Interviewer: The target is a pentapeptide repeat-containing protein from Limnoraphis robusta.

Target sequence: MRANLIRADLRSADLRSADLSGADLIRADLRSANLRSADLSGAYLRSADLSGANLGGADLRSADLSGADLSDIRWDNDTKWSNVVGLEEAYNVPEELKQQSGI

Starting binder: PSEIQREIDRLAREFERLERSGGSAEELERVAESLLDLLEKARGNPRQVSQIARLIIRVDKERRKNQ

Computed backbone of the complex, before any changes:
């Protein structure tokens, strides 16, 4: 079983370095959350609101971001994006990330 | 401390006890469900939301060790 945070209100939560690998975050509200260095690998983030979240150093490999809102996210060269699912269906994807991901 | 904070502290102590004793998946699931209910009550308080979310994550990690 994986952490069940479907539709959880996590606005501005301090989740630095949290192990959210494979977590169910469908429709979770993560606006302005601090996810620096968090492990989100394989997490289900469909339709989650990540606007303003800090993803610096976060691991998003194989995460599902279909329909997620990526407005004004912070991220850096240590943020891992390989094999992200649904980035083409995410909203407000930063331009540099689009180019890096071929979308 | 507030009612929500007292419940956070109580559930944290309950989890720590289960962690030491090797609590069953069912026992850990009940703690996680209580934390989810509490998370809704803590809406709008980022400090409490962070505490509760981190506990849910720790409980989940402990449940996975029994795989």
């Amino acid at each position: 079983m994986r952490a069940n945070l479907i539709r959880a209100d996590l606005r501005s939560a301090d989740l630095r370095s949290a192990d959210l690998s494979g977590a169910d975050l469908i429709r979770a509200d993560l606006r302005s959350a601090n996810l620096r260095s968090a492990d989100l690998s394989g997490a289900y983030l469909r339709s989650a609101d990540l606007s303003g979240a800090n993803l610096g150093g976060a691991d998003l490999r194989s995460a599902d971001l279909s329909g997620a809102d990526l407005s004004d996210i912070r991220w850096d060269n240590d943020t891992k994006w390989s094999n992200v699912v649904g980035l083409e269906e995410a909203y407000n994807v930063p331009e540099e990330l689009k180019q890096q991901s071929g979308i | 401390p507030s009612e929500i904070q007292r419940e956070i502290d109580r559930l944290a102590r309950e989890f720590e006890r289960l962690e030491r004793s090797g609590g069953s998946a069912e026992e850990l699931e009940r703690v996680a469900e209580s934390l989810l209910d509490l998370l809704e009550k803590a809406r709008g308080n980022p400090r409490q939301v962070s505490q509760i979310a981190r506990l849910i994550i720790r409980v989940d990690k402990e449940r996975r060790k029994n795989q």

Designer: Every structure and binding outcome here is computed rather than measured.

Interviewer: How does D60->S, in the binder's third helix, change binding?

Designer: It boosts predicted binding, and this candidate becomes the reference. D60 rests against target R2 and A3, hydrogen bonding to the A3 backbone. Serine keeps that bond and adds one to the backbone of target M1. Elsewhere, binder K61 gains a salt bridge to target D19, and binder R64 no longer sits near the like-charged target R2. A small hydroxyl seems to suit this stretch of backbone.

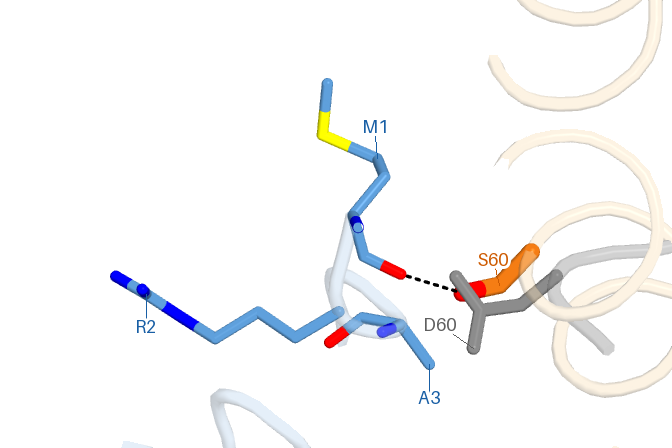
D60->S beside target M1, R2 and A3, with the old side chain gray, the new one orange and target residues blue. Only one of the repeated predictions is pictured each time, with dashes for its possible hydrogen bonds; only those that persist from model to model count as bonds in the text.

Interviewer: True or false: L36->R with L39->D, in the second helix, would favor binding.

Designer: False; predicted binding is about the same, so the reference stays. Both leucines only graze the target. R36 settles against target N4, while D39 meets target A8 and hydrogen bonds to the D9 backbone. However, binder V49 loses its contact with target L10, which may offset those gains.

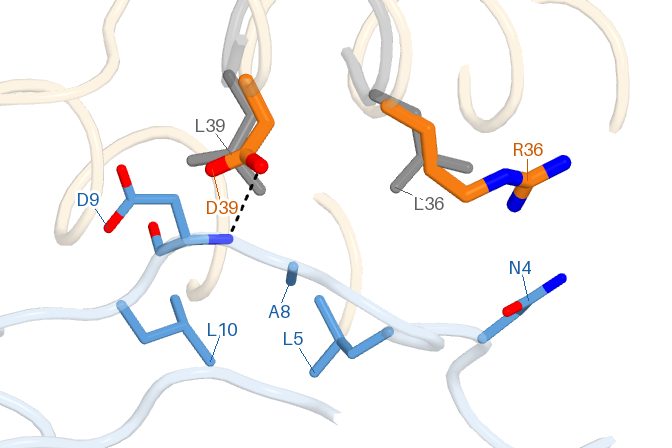
L39->D and L36->R with target N4, L5, A8, D9 and L10.

Interviewer: Is the S50->T candidate a weaker or stronger partner?

Designer: Neither, by the prediction, and we keep serine. In the third helix, both side chains lie against target D14 and hydrogen bond to its backbone. Threonine preserves the hydroxyl, and its extra methyl brings no evident benefit.

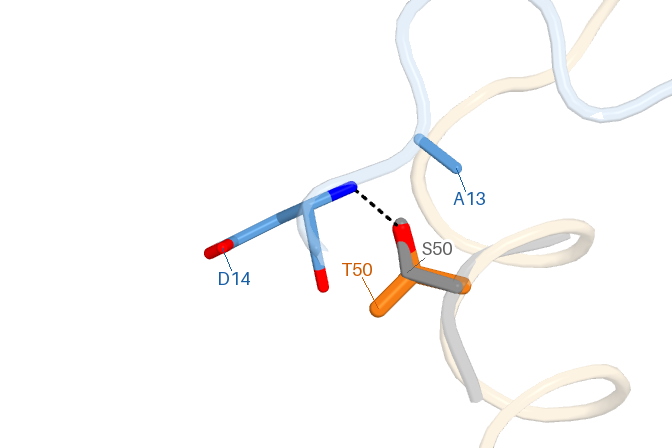
S50->T beside target A13 and D14.

Interviewer: Does A53->V with R64->E, both in that same helix, strengthen binding?

Designer: Yes, in the model, and both changes enter the reference. A53 hardly reaches target L10 and L15, whereas valine packs against target L5 and L15, plausibly filling a hydrophobic gap. Position 64 touches target M1 either way, but glutamate may better suit the positive target R2 nearby. Neither change can be credited alone.

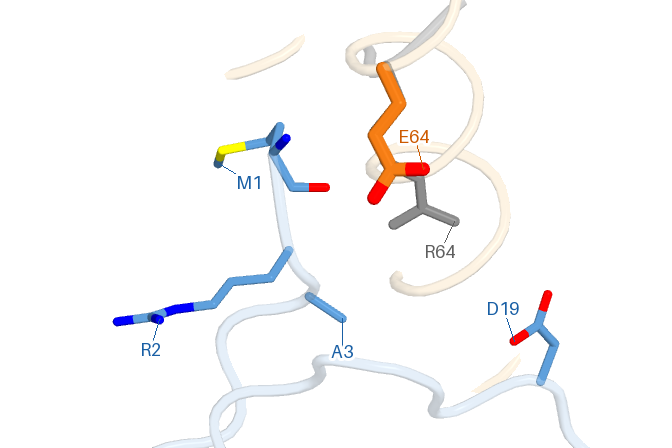
R64->E with target M1, R2, A3 and D19.

Interviewer: What does S50->T together with R63->K do to binding?

Designer: It erodes predicted binding, so neither is kept. Threonine again preserves the contacts with target D14. Binder R63, late in the third helix, leans on target M1, while lysine finds no lasting contact. Since S50->T alone is neutral on the earlier reference, the lysine is the likelier cause.

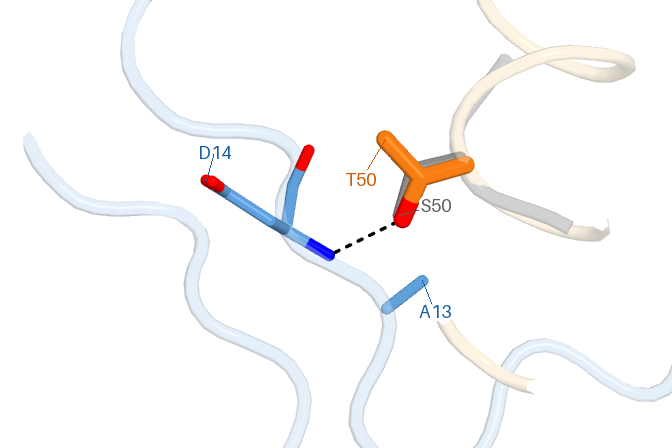
S50->T with target A13 and D14.

Interviewer: True or false: P46->I with V53->F would favor binding.

Designer: False; the prediction is far worse, and the reference stands. Isoleucine touches target S12 just as the proline does, early in the third helix. F53 keeps target L15 and trades L5 for L10, L20 and L25. Binder K61 gains a hydrogen bond to the target S21 backbone, but binder R43, in the loop, stops packing against target D9. The ring may shift the helix, or losing proline may alter its start. Touching more residues does not guarantee a better fit.

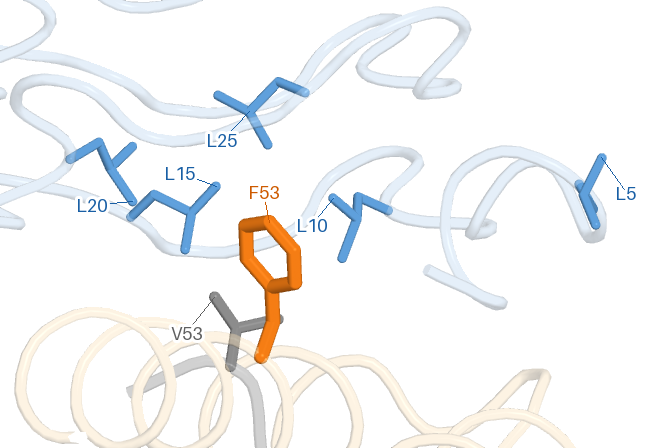
V53->F among target L5, L10, L15, L20 and L25.

Interviewer: Is the candidate with S50->K and E64->K a weaker or stronger partner?

Designer: Much weaker, the prediction suggests, and we drop it. In the reference, S50 bonds to the target D14 backbone and E64 touches target M1. With the lysines, the binder has no reliable placement, so I cannot describe new contacts. Lysine may be too long at 50, and at 64 it restores positive charge near target R2.

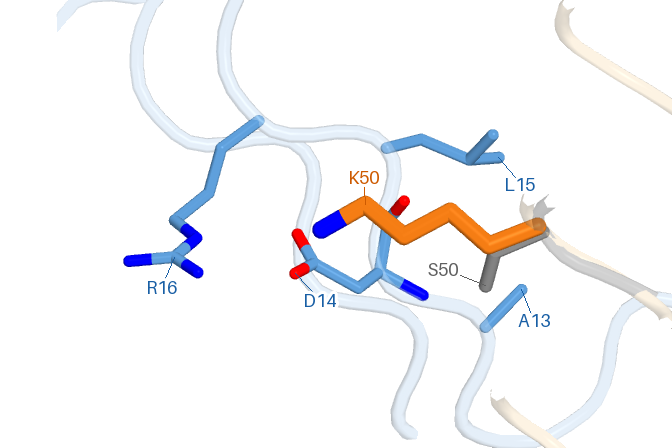
S50->K, laid onto the earlier design's pose, with target A13, D14, L15 and R16.

Interviewer: Does R54->V with I56->F strengthen binding?

Designer: No, modelled binding gets far weaker, and both are discarded. From the third helix, R54 forms a salt bridge with target D14, hydrogen bonds to the D14 and R16 backbones, and packs against L15. Valine merely brushes L15. F56 presses on target A3, N4 and L5, more contact than isoleucine makes, but binder L36 loses target N4 and binder V53 loses target L5. I suspect the missing arginine network, though the ring may also disturb its neighbors.

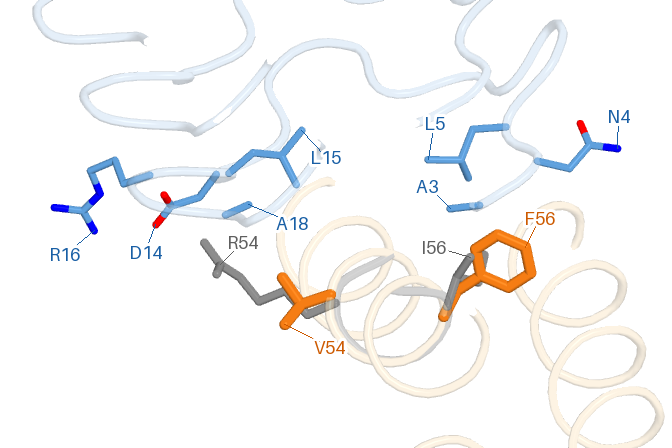
I56->F and R54->V with target A3, N4, L5, D14, L15, R16 and A18.

Interviewer: Briefly, how does S50->R change binding?

Designer: It sharply erodes predicted binding, so serine stays. Where serine bonds to the target D14 backbone, arginine leaves the model without a dependable binding position. A positive charge beside an aspartate sounds attractive, but with threonine tolerated and the lysine candidate also faring badly, I infer that space here is tight.

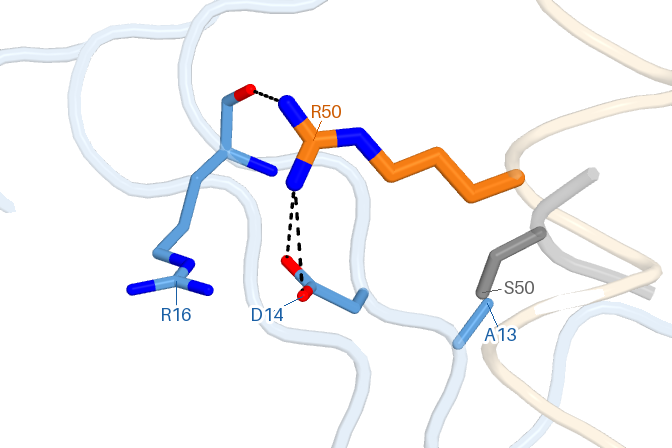
S50->R beside target A13, D14 and R16.

Interviewer: True or false: I56->D would favor binding.

Designer: False; it is predicted to disfavor binding, and we keep isoleucine. I56 lightly touches target A3 and L5. Aspartate skims those and N4, while binder L36 loses its packing against N4. A charge probably sits poorly beside these nonpolar side chains, and aspartate also tends to destabilize helices.

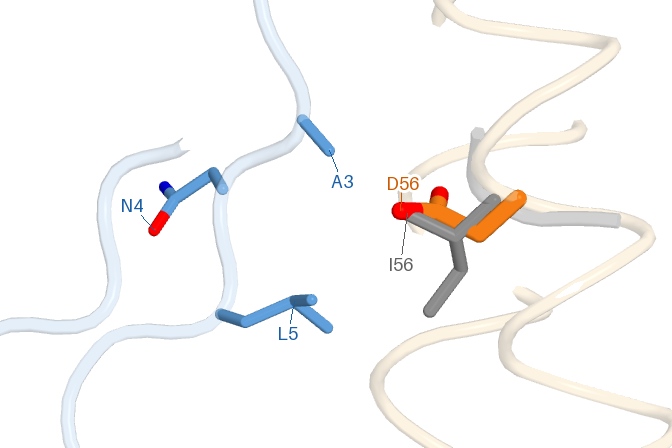
I56->D near target A3, N4 and L5.

Interviewer: Is the candidate with Q48->L and K61->A, both in the third helix, a weaker or stronger partner?

Designer: Stronger, according to the prediction, and it becomes the reference. Position 48 has no persistent target contact with either residue. K61 gives up its packing and salt bridge with target D19, alanine only grazes target R2, and binder L36 loses target N4. These contacts do not explain the gain. Both new residues are good helix formers, which might help, but their effects cannot be separated.

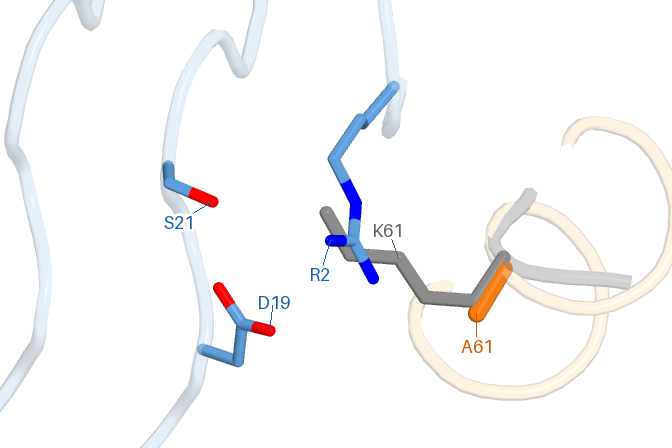
K61->A with target R2, D19 and S21.

Interviewer: Does S50->Y with I57->H strengthen binding?

Designer: No, predicted binding falls steeply, and the reference is unchanged. S50 bonds to the target D14 backbone, and I57, two helical turns along, packs against target D19 and L20. With rings at both sites, no trustworthy arrangement emerges. Tyrosine fits the suspected size problem at 50, and histidine may be a poor match for target L20.

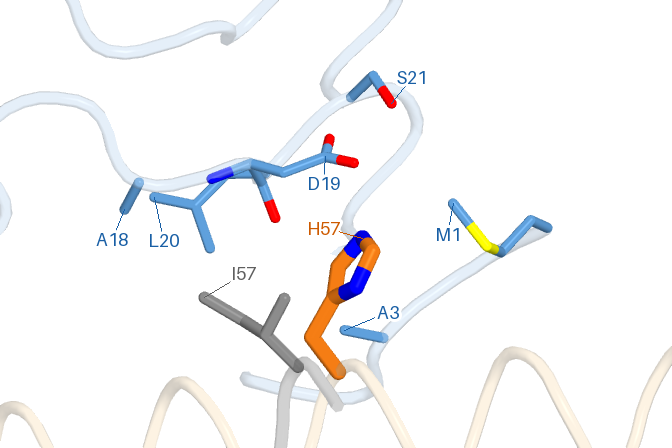
I57->H with target M1, A3, A18, D19, L20 and S21.

Interviewer: How do G44->V and E64->T together affect binding?

Designer: They erode it in the model, so neither is carried forward. G44, in the loop before the third helix, just touches target D9. In the current reference, E64 packs against target R2 and forms a salt bridge with it. Neither replacement holds a target contact. Losing R2 may matter, or the loop may need glycine's flexibility.

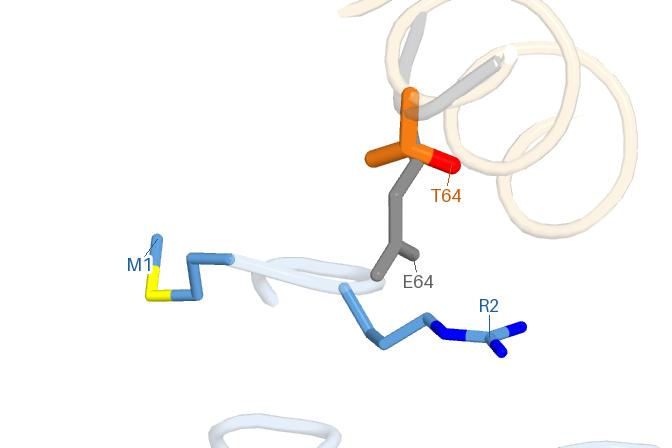
E64->T beside target M1 and R2.

Interviewer: True or false: I57->Y would favor binding.

Designer: False; it is expected to disfavor binding heavily, and isoleucine stays. Its packing against target D19 and L20 gives way to a complex the model cannot place with confidence. This change comes alone, so position 57 is sensitive in its own right. Together with the histidine candidate, it suggests that rings fit badly here.

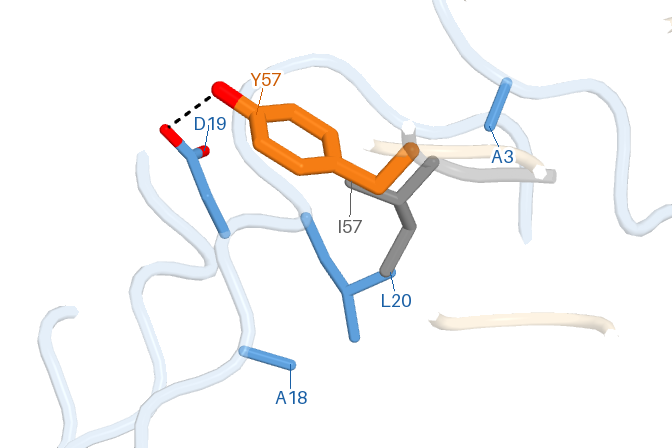
I57->Y with target A3, A18, D19 and L20.

Interviewer: Is the candidate with L36->V and E64->L a weaker or stronger partner?

Designer: Apparently neither in the model, so the reference holds. Valine, like leucine, only skims target N4. L64 cannot form the salt bridge, but it packs against target M1 and R2, and binder I56 gains packing against target A3. Nonpolar contact may compensate for the lost charge pair.

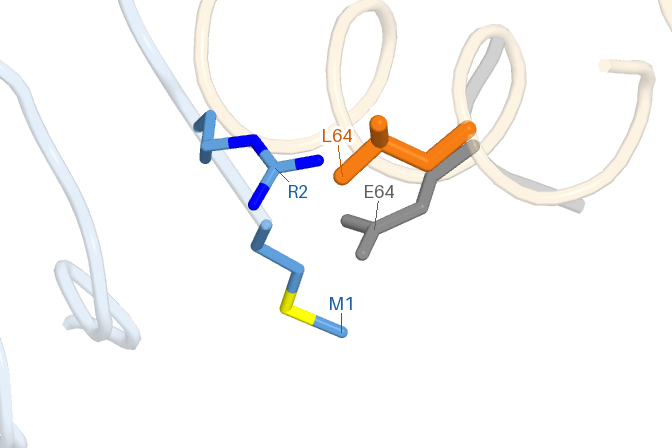
E64->L beside target M1 and R2.

Interviewer: Does E64->D strengthen binding?

Designer: No, predicted binding stays about the same, and we keep glutamate. The shorter aspartate exchanges the packing and salt bridge with target R2 for a hydrogen bond to its backbone. Binder R63 also bonds to that backbone, and binder A61 meets target M1. This end of the helix seems able to engage the target in several ways.

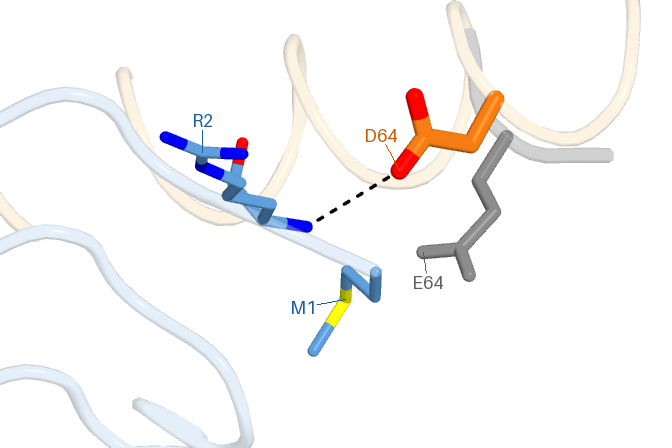
E64->D beside target M1 and R2.

Interviewer: Which design comes out best overall?

Designer: The one carrying Q48->L, A53->V, D60->S, K61->A and R64->E. Its predicted binding is far better than the starting binder's, and its interface is modelled with confidence.

Final binder: PSEIQREIDRLAREFERLERSGGSAEELERVAESLLDLLEKARGNPRLVSQIVRLIIRVSAEREKNQ

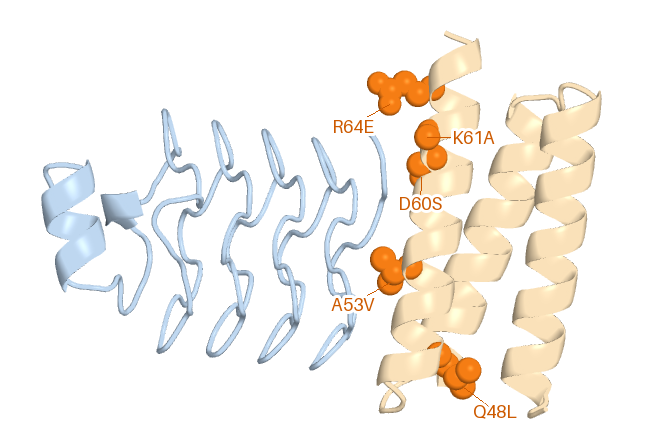
The whole final complex, with the target pale blue, the binder pale orange and side chains that differ from the start as orange spheres.

Interviewer: What does this target want from a binder?

Designer: The predictions favor a helix laid across the target's loops between R2 and L20. Just before that helix, binder R43 pairs with target D9, and at its start P46 rests on target S12. Compact aliphatic side chains follow: binder V49 against target L10, V53 against L5 and L15, and I57 against D19 and L20.

At target D14, they favor a small hydroxyl residue at binder position 50, serine or threonine, alongside R54 with its salt bridge and backbone hydrogen bonds. Near target A3, serine beats aspartate at binder position 60. Position 64 does well when it engages target R2, as glutamate, aspartate and leucine all do. Leucine at 48 and alanine at 61 are favored as a pair, for unclear reasons.

The clearest things to avoid are long or bulky side chains at 50, rings at 57 and aspartate at 56. On the weaker evidence of paired changes, the predictions also argue against phenylalanine at 53, replacing R54, R63 or G44, and positive charge at 64.